# Designing a minibinder for a putative quinol monooxygenase

The target was a putative quinol monooxygenase from Alphaproteobacteria.

Target sequence: MSAIVHVVAVLETKPGTRDAVLAAFADNLPAVLAEKGCLKYVPTVDTETSAAPYGPDTIVVIEEWETQGDLDAHAVAPHMAKFSQRIGDHIIGRRIHVMTQA

Starting binder: NNLEDMSPGAKIFNFETIIDVLERKVKQAEKSDEPDAKEKIKLYKLEIKLLKFLVKQAKKEKKKQ

Backbone model:
């Protein structure tokens, strides 16, 4: 009876660094998609025509995981530590929203 | 790659992520009726406190750079 875990992760990057962070996401993506329970992991940015944009320095990561345990294991995986080393100095804000189907 | 090699920003990001996991584990244990739930909560909260201290130190180090 476990519900899929939905995540909206809002990251604010230092001006001028968003492309470097997106490149780090792209390089890390195969490892994340191979994780147990990873159903969706999509870094996103505003469309050019968004009426309510987050802004040019924001990345929103849309995720789905089979279980809370799978999400928790993701958070501490070795490739995520490596990813954190690569991007940590670029990040000036983060909000992680863990959601379930209503 | 150990903690001494990590930049201040990398430490902040990594440790805050682990704190989030531990805070979720505390909430889960608070709803549990397992006999060791109270001891687990104490341990998780101690780890959170330590990590929050390390985040604070990393933020100070980042401001000096």
């Amino acid at each position: 009876m476990s519900a899929i875990v939905h995540v909206v992760a809002v990251l604010e990057t230092k001006p001028g660094t968003r492309d470097a962070v997106l490149a780090a996401f792209a390089d890390n993506l195969p490892a994340v998609l191979a994780e147990k329970g990873c159903l969706k992991y999509v870094p996103t940015v505003d469309t050019e025509t968004s009426a309510a944009p987050y802004g040019p320095d924001t990345i929103v990561v849309i995720e789905e995981w089979e279980t809370q345990g799978d999400l928790d294991a993701h958070a501490v995986a070795p490739h995520m530590a490596k990813f954190s080393q690569r991007i940590g100095d670029h990040i000036i804000g983060r909000r992680i929203h863990v959601m379930t189907q209503a | 790659n150990n903690l001494e090699d990590m930049s201040p920003g990398a430490k902040i990001f990594n440790f805050e992520t682990i704190i989030d996991v531990l805070e979720r584990k505390v909430k889960q244990a608070e709803k549990s009726d397992e006999p060791d739930a109270k001891e687990k909560i104490k341990l998780y909260k101690l780890e959170i406190k330590l990590l929050k201290f390390l985040v604070k130190q990393a933020k100070k180090e980042k401001k000096k750079q």

All structures and binding effects described here were computed, not measured.

## T17N and E61I

The first variant combined T17N and E61I, and the modelled interface improved greatly. The starting binder had no reliable docking position. Now N17, on its first helix, hydrogen-bonded to target R94, while I61, on the second, made no lasting contact. That pointed to the asparagine, although this pair could not separate the edits. The variant became the reference, the best design so far.

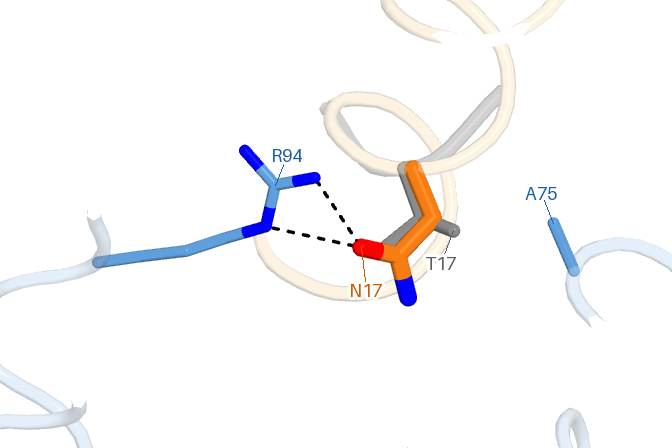
T17N near target A75 and R94, with the old side chain gray, the new one orange and target residues blue. Each close-up shows one of several predicted models, with close polar atoms joined by dashes; the discussion ignores those that don't recur across predictions.

## D5M and R24N

D5M with R24N was computed to be unfavorable. Binder loop position 5 made no steady contact either way. R24, on the first helix, had packed against target Q68, L71 and V98 and formed a salt bridge with D72. The shorter, uncharged asparagine kept only Q68, so lost reach and charge were the likely cause.

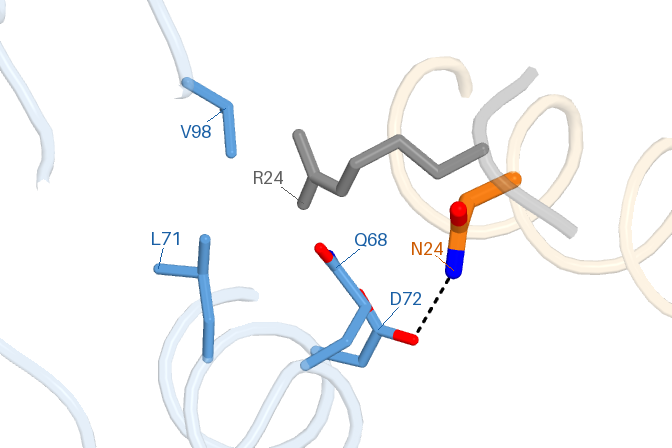
R24N with target Q68, L71, D72 and V98.

## I18V

I18V was predicted to be neutral. Both side chains only grazed target V76 from the first helix, so the extra methyl group apparently contributed little. The reference kept I18.

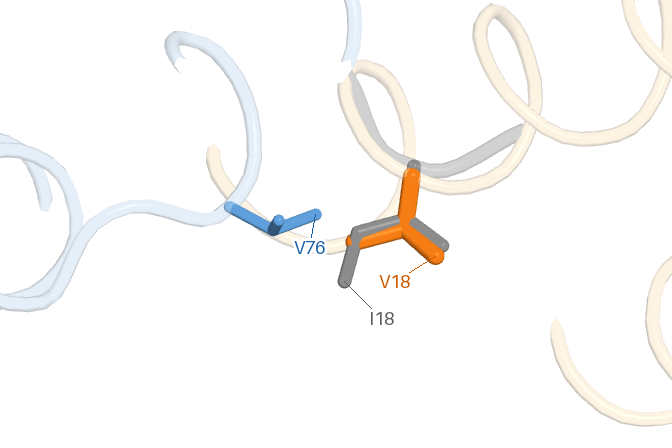
I18V beside target V76.

## A10R

With A10R, the modelled interface deteriorated sharply. The alanine, early in the first helix, had rested against target Q85, whereas the arginine variant had no dependable pose. A long, charged side chain probably could not fit there.

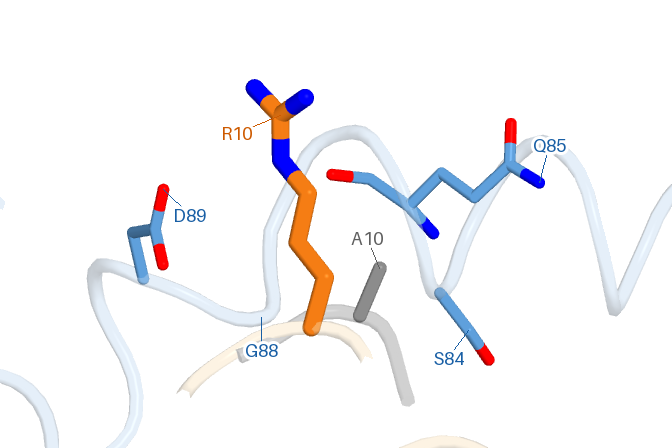
A10R with target S84, Q85, G88 and D89.

## G9R and K62R

Together, G9R and K62R were predicted to be strongly deleterious. The backbone of binder G9 had hydrogen-bonded to target D89, and K62, on the second helix, to the backbone of target I91. The variant no longer docked convincingly. Replacing glycine may have obstructed a close approach, but K62R could have contributed.

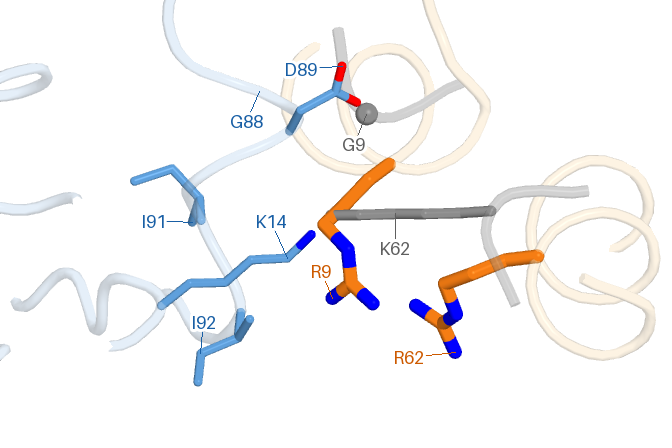
G9R and K62R with target K14, G88, D89, I91 and I92.

## A10G

A10G was computed to be favorable and was carried forward. In place of alanine's packing on target Q85, glycine lightly brushed S84, Q85, G88 and D89. Binder M6 gained packing on target S84, while R24 lost its contact with Q68. Glycine usually costs helix stability, but removing the methyl group perhaps let the two helices settle together better.

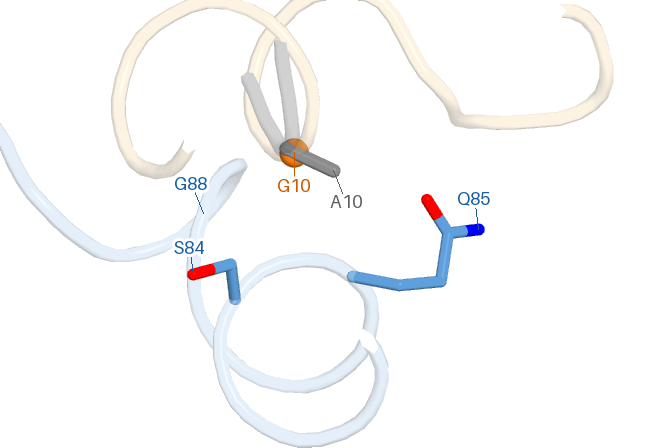
A10G beside target S84, Q85 and G88.

## M6T and G10L

The modelled interface deteriorated severely with M6T and G10L. Binder M6 had packed from its loop against target S84 and Q85, next to the light contacts of G10, and the variant lacked a credible pose. Leucine plausibly crowded this spot, though losing the long methionine may also have mattered.

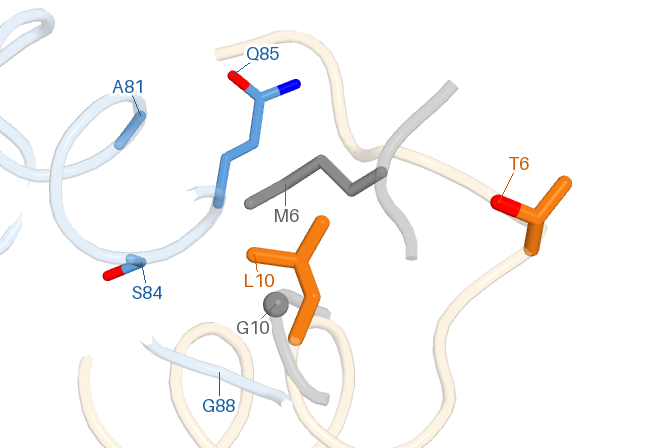
G10L and M6T with target A81, S84, Q85 and G88.

## N14L and A58L

N14L with A58L was predicted to be beneficial, and both entered the reference. On the first helix, N14 had packed against target S84; leucine instead met A81, a natural nonpolar partner. Position 58, on the second helix, had no steady contact before or after. Binder R24 gained packing on target Q68 and L71, while M6 lost S84 and F13 lost F83. L14 was the likelier contributor, but was never tested alone.

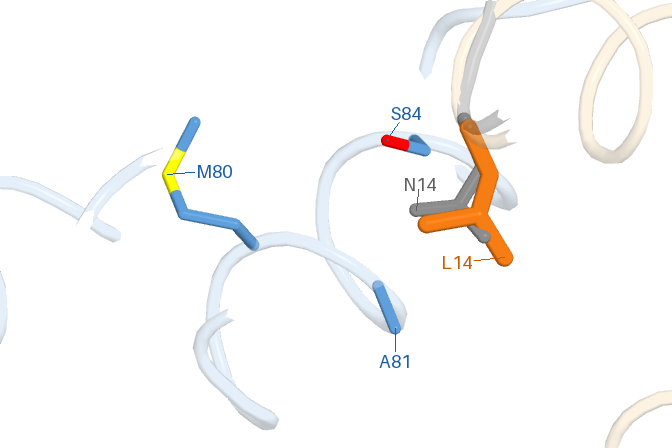
N14L with target M80, A81 and S84.

## L50F

L50F left the modelled interface essentially unchanged. Neither leucine nor the larger aromatic ring engaged the target from this second-helix position, and the edit was not kept.

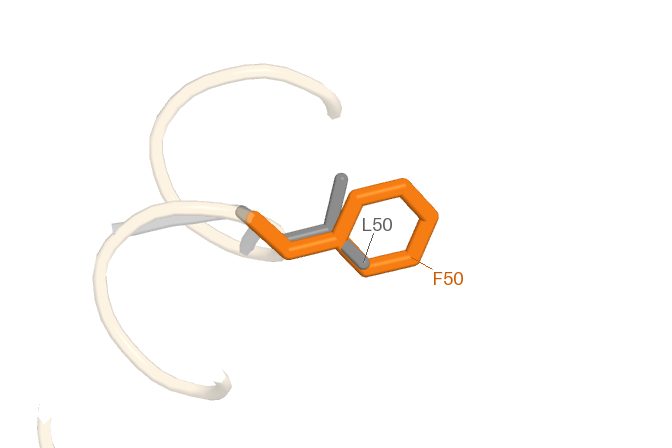
L50F, with no target residue close enough to draw.

## G10Y and K25R

G10Y plus K25R was computed to be highly unfavorable. Tyrosine packed on target S84 and Q85, where glycine had hardly touched, but binder M6 lost its packing on Q85 and S7 lost both backbone and side-chain hydrogen bonds to it. The ring seemed to displace the neighboring loop. Farther along the first helix, R25 also gave up lysine's faint contact with target D72.

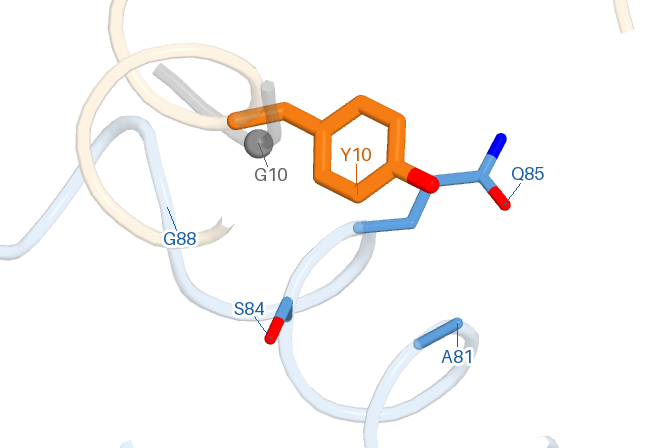
G10Y with target A81, S84, Q85 and G88.

## E47M and L50F

The predicted effect of E47M with L50F was neutral. Both second-helix positions remained without steady target contacts, so the added nonpolar surface presumably had nothing to bury against. The reference stood.

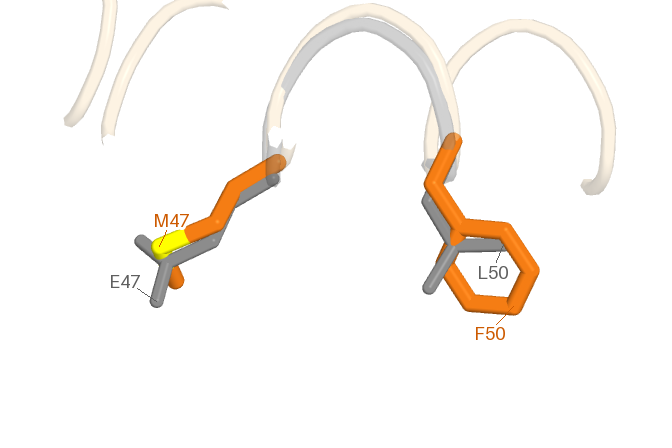
E47M and L50F, with no target residue near enough to show.

## G9V and K25N

G9V and K25N made the modelled interface deteriorate markedly. Valine packed on target G88 and D89, but glycine's backbone hydrogen bond to D89 disappeared, as did binder S7's bond to the same residue. N25 skimmed target D72 much as lysine had. The branched valine was the stronger suspect, apparently trading polar anchoring for poorly matched packing.

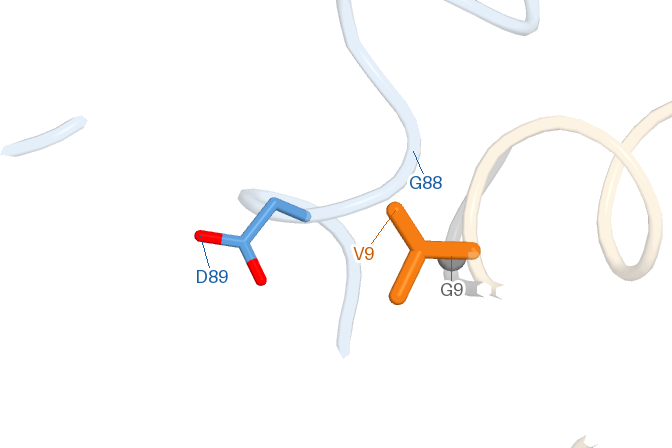
G9V beside target G88 and D89.

## E39Q and L50F

Pairing E39Q with L50F was predicted to be neutral. Neither second-helix position held a contact with the target before or after. Binder F13 regained packing on target F83, without evident benefit, and neither edit was retained.

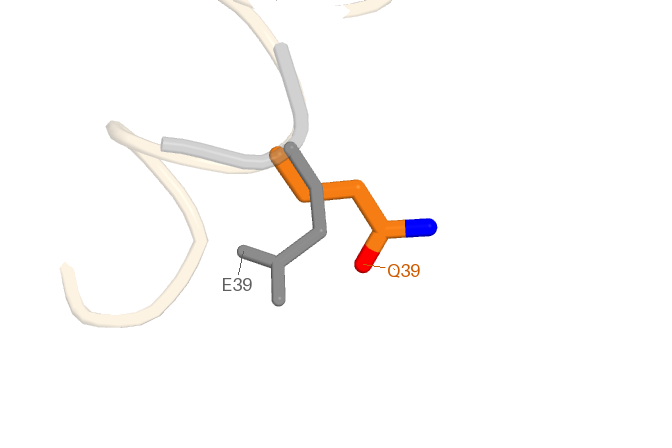
E39Q, with no target residue within drawing range.

## M6S and G10S

M6S with G10S was computed to be unfavorable. Binder S6 replaced methionine's packing on target Q85 with a hydrogen bond, and S10 packed on Q85 and bonded to the backbone of S84 and Q85. Binder F13 gained target F83, and N17 gained a bond to the A75 backbone. However, S7 lost both its bonds to Q85, and F13 lost L11. The new polar contacts apparently did not repay those they displaced.

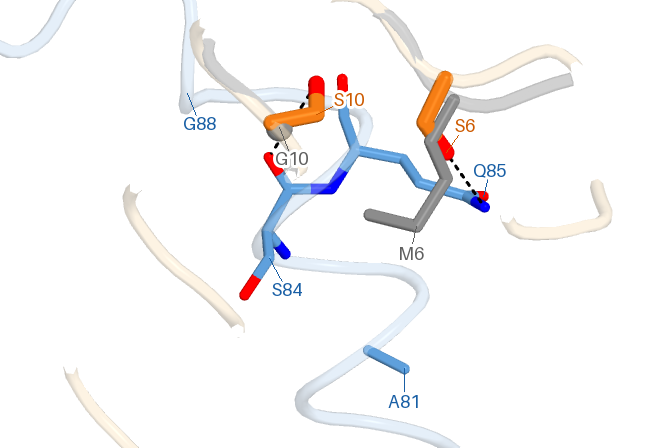
G10S and M6S with target A81, S84, Q85 and G88.

## E39Q

Alone, E39Q made no appreciable difference to the modelled interface. Removing the charge at this second-helix position created no target contact, and the reference kept its glutamate.

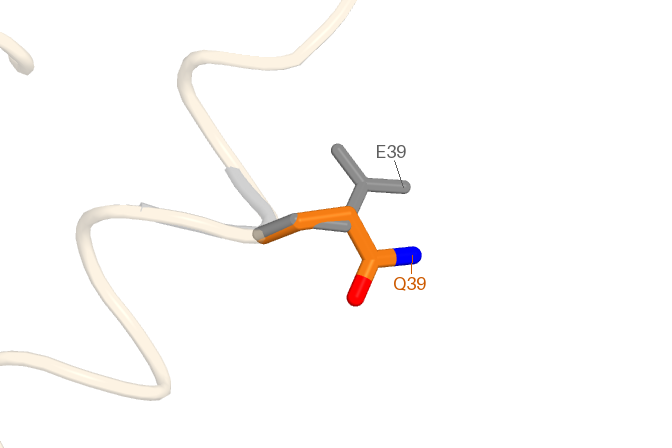
E39Q, with no target residue close enough to appear.

## N17T

The reversion N17T was predicted to be strongly deleterious. Like asparagine, threonine packed on target A75 and hydrogen-bonded to R94. Binder L14 lost target A81, while F13 gained a backbone bond to R94. These changes did not readily explain so large an effect, though threonine's branching may have altered how the helix sat. This single edit showed that N17 mattered, supporting its role in the first variant.

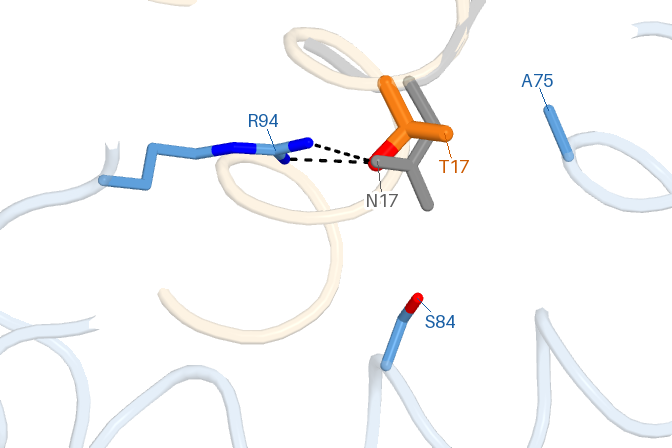
N17T with target A75, S84 and R94.

## The final design

The best design carried A10G, N14L, T17N, A58L and E61I. Its modelled interface was greatly improved over the start and was predicted with confidence.

Final binder: NNLEDMSPGGKIFLFENIIDVLERKVKQAEKSDEPDAKEKIKLYKLEIKLLKFLVKQLKKIKKKQ

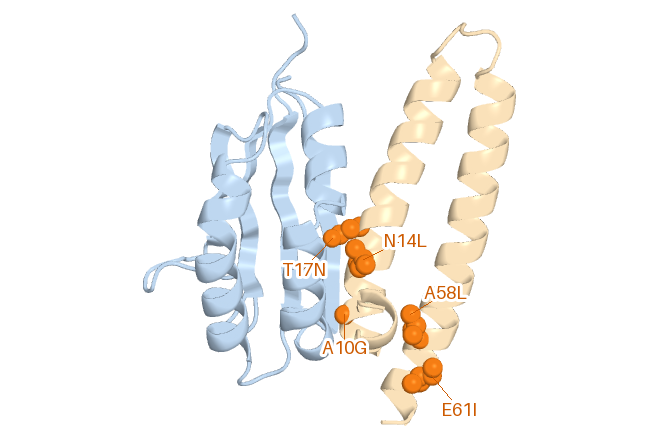
The final complex, with the target pale blue, the binder pale orange and side chains differing from the start as orange spheres.

## What this target wants

The predictions favored an interface carried by the binder's first helix and preceding loop. At one end, binder M6 packed on target Q85, S7 hydrogen-bonded to Q85 and D89, and the G9 backbone bonded to D89. Glycine was preferred at positions 9 and 10. Every variant with a larger residue there fared worse, although only position 10 was tested by single edits.

In the middle, the models favored nonpolar side chains at 13 and 14: binder F13 lay against target L11, S84, I87, I91 and R94, and L14 against A81. Target R94 also received packing from binder E16, a salt bridge from D20 and a hydrogen bond from N17, where asparagine was clearly preferred to threonine. At the far end, binder V21 packed on target D72, and a long, positive side chain appeared to suit position 24, where arginine paired with D72 and packed on Q68 and L71.

The predictions argued against adding bulk at 9 or 10, shortening R24, or gaining contacts at the expense of S7's hydrogen bonds. Edits at second-helix positions 39, 47 and 50 offered no computed gain.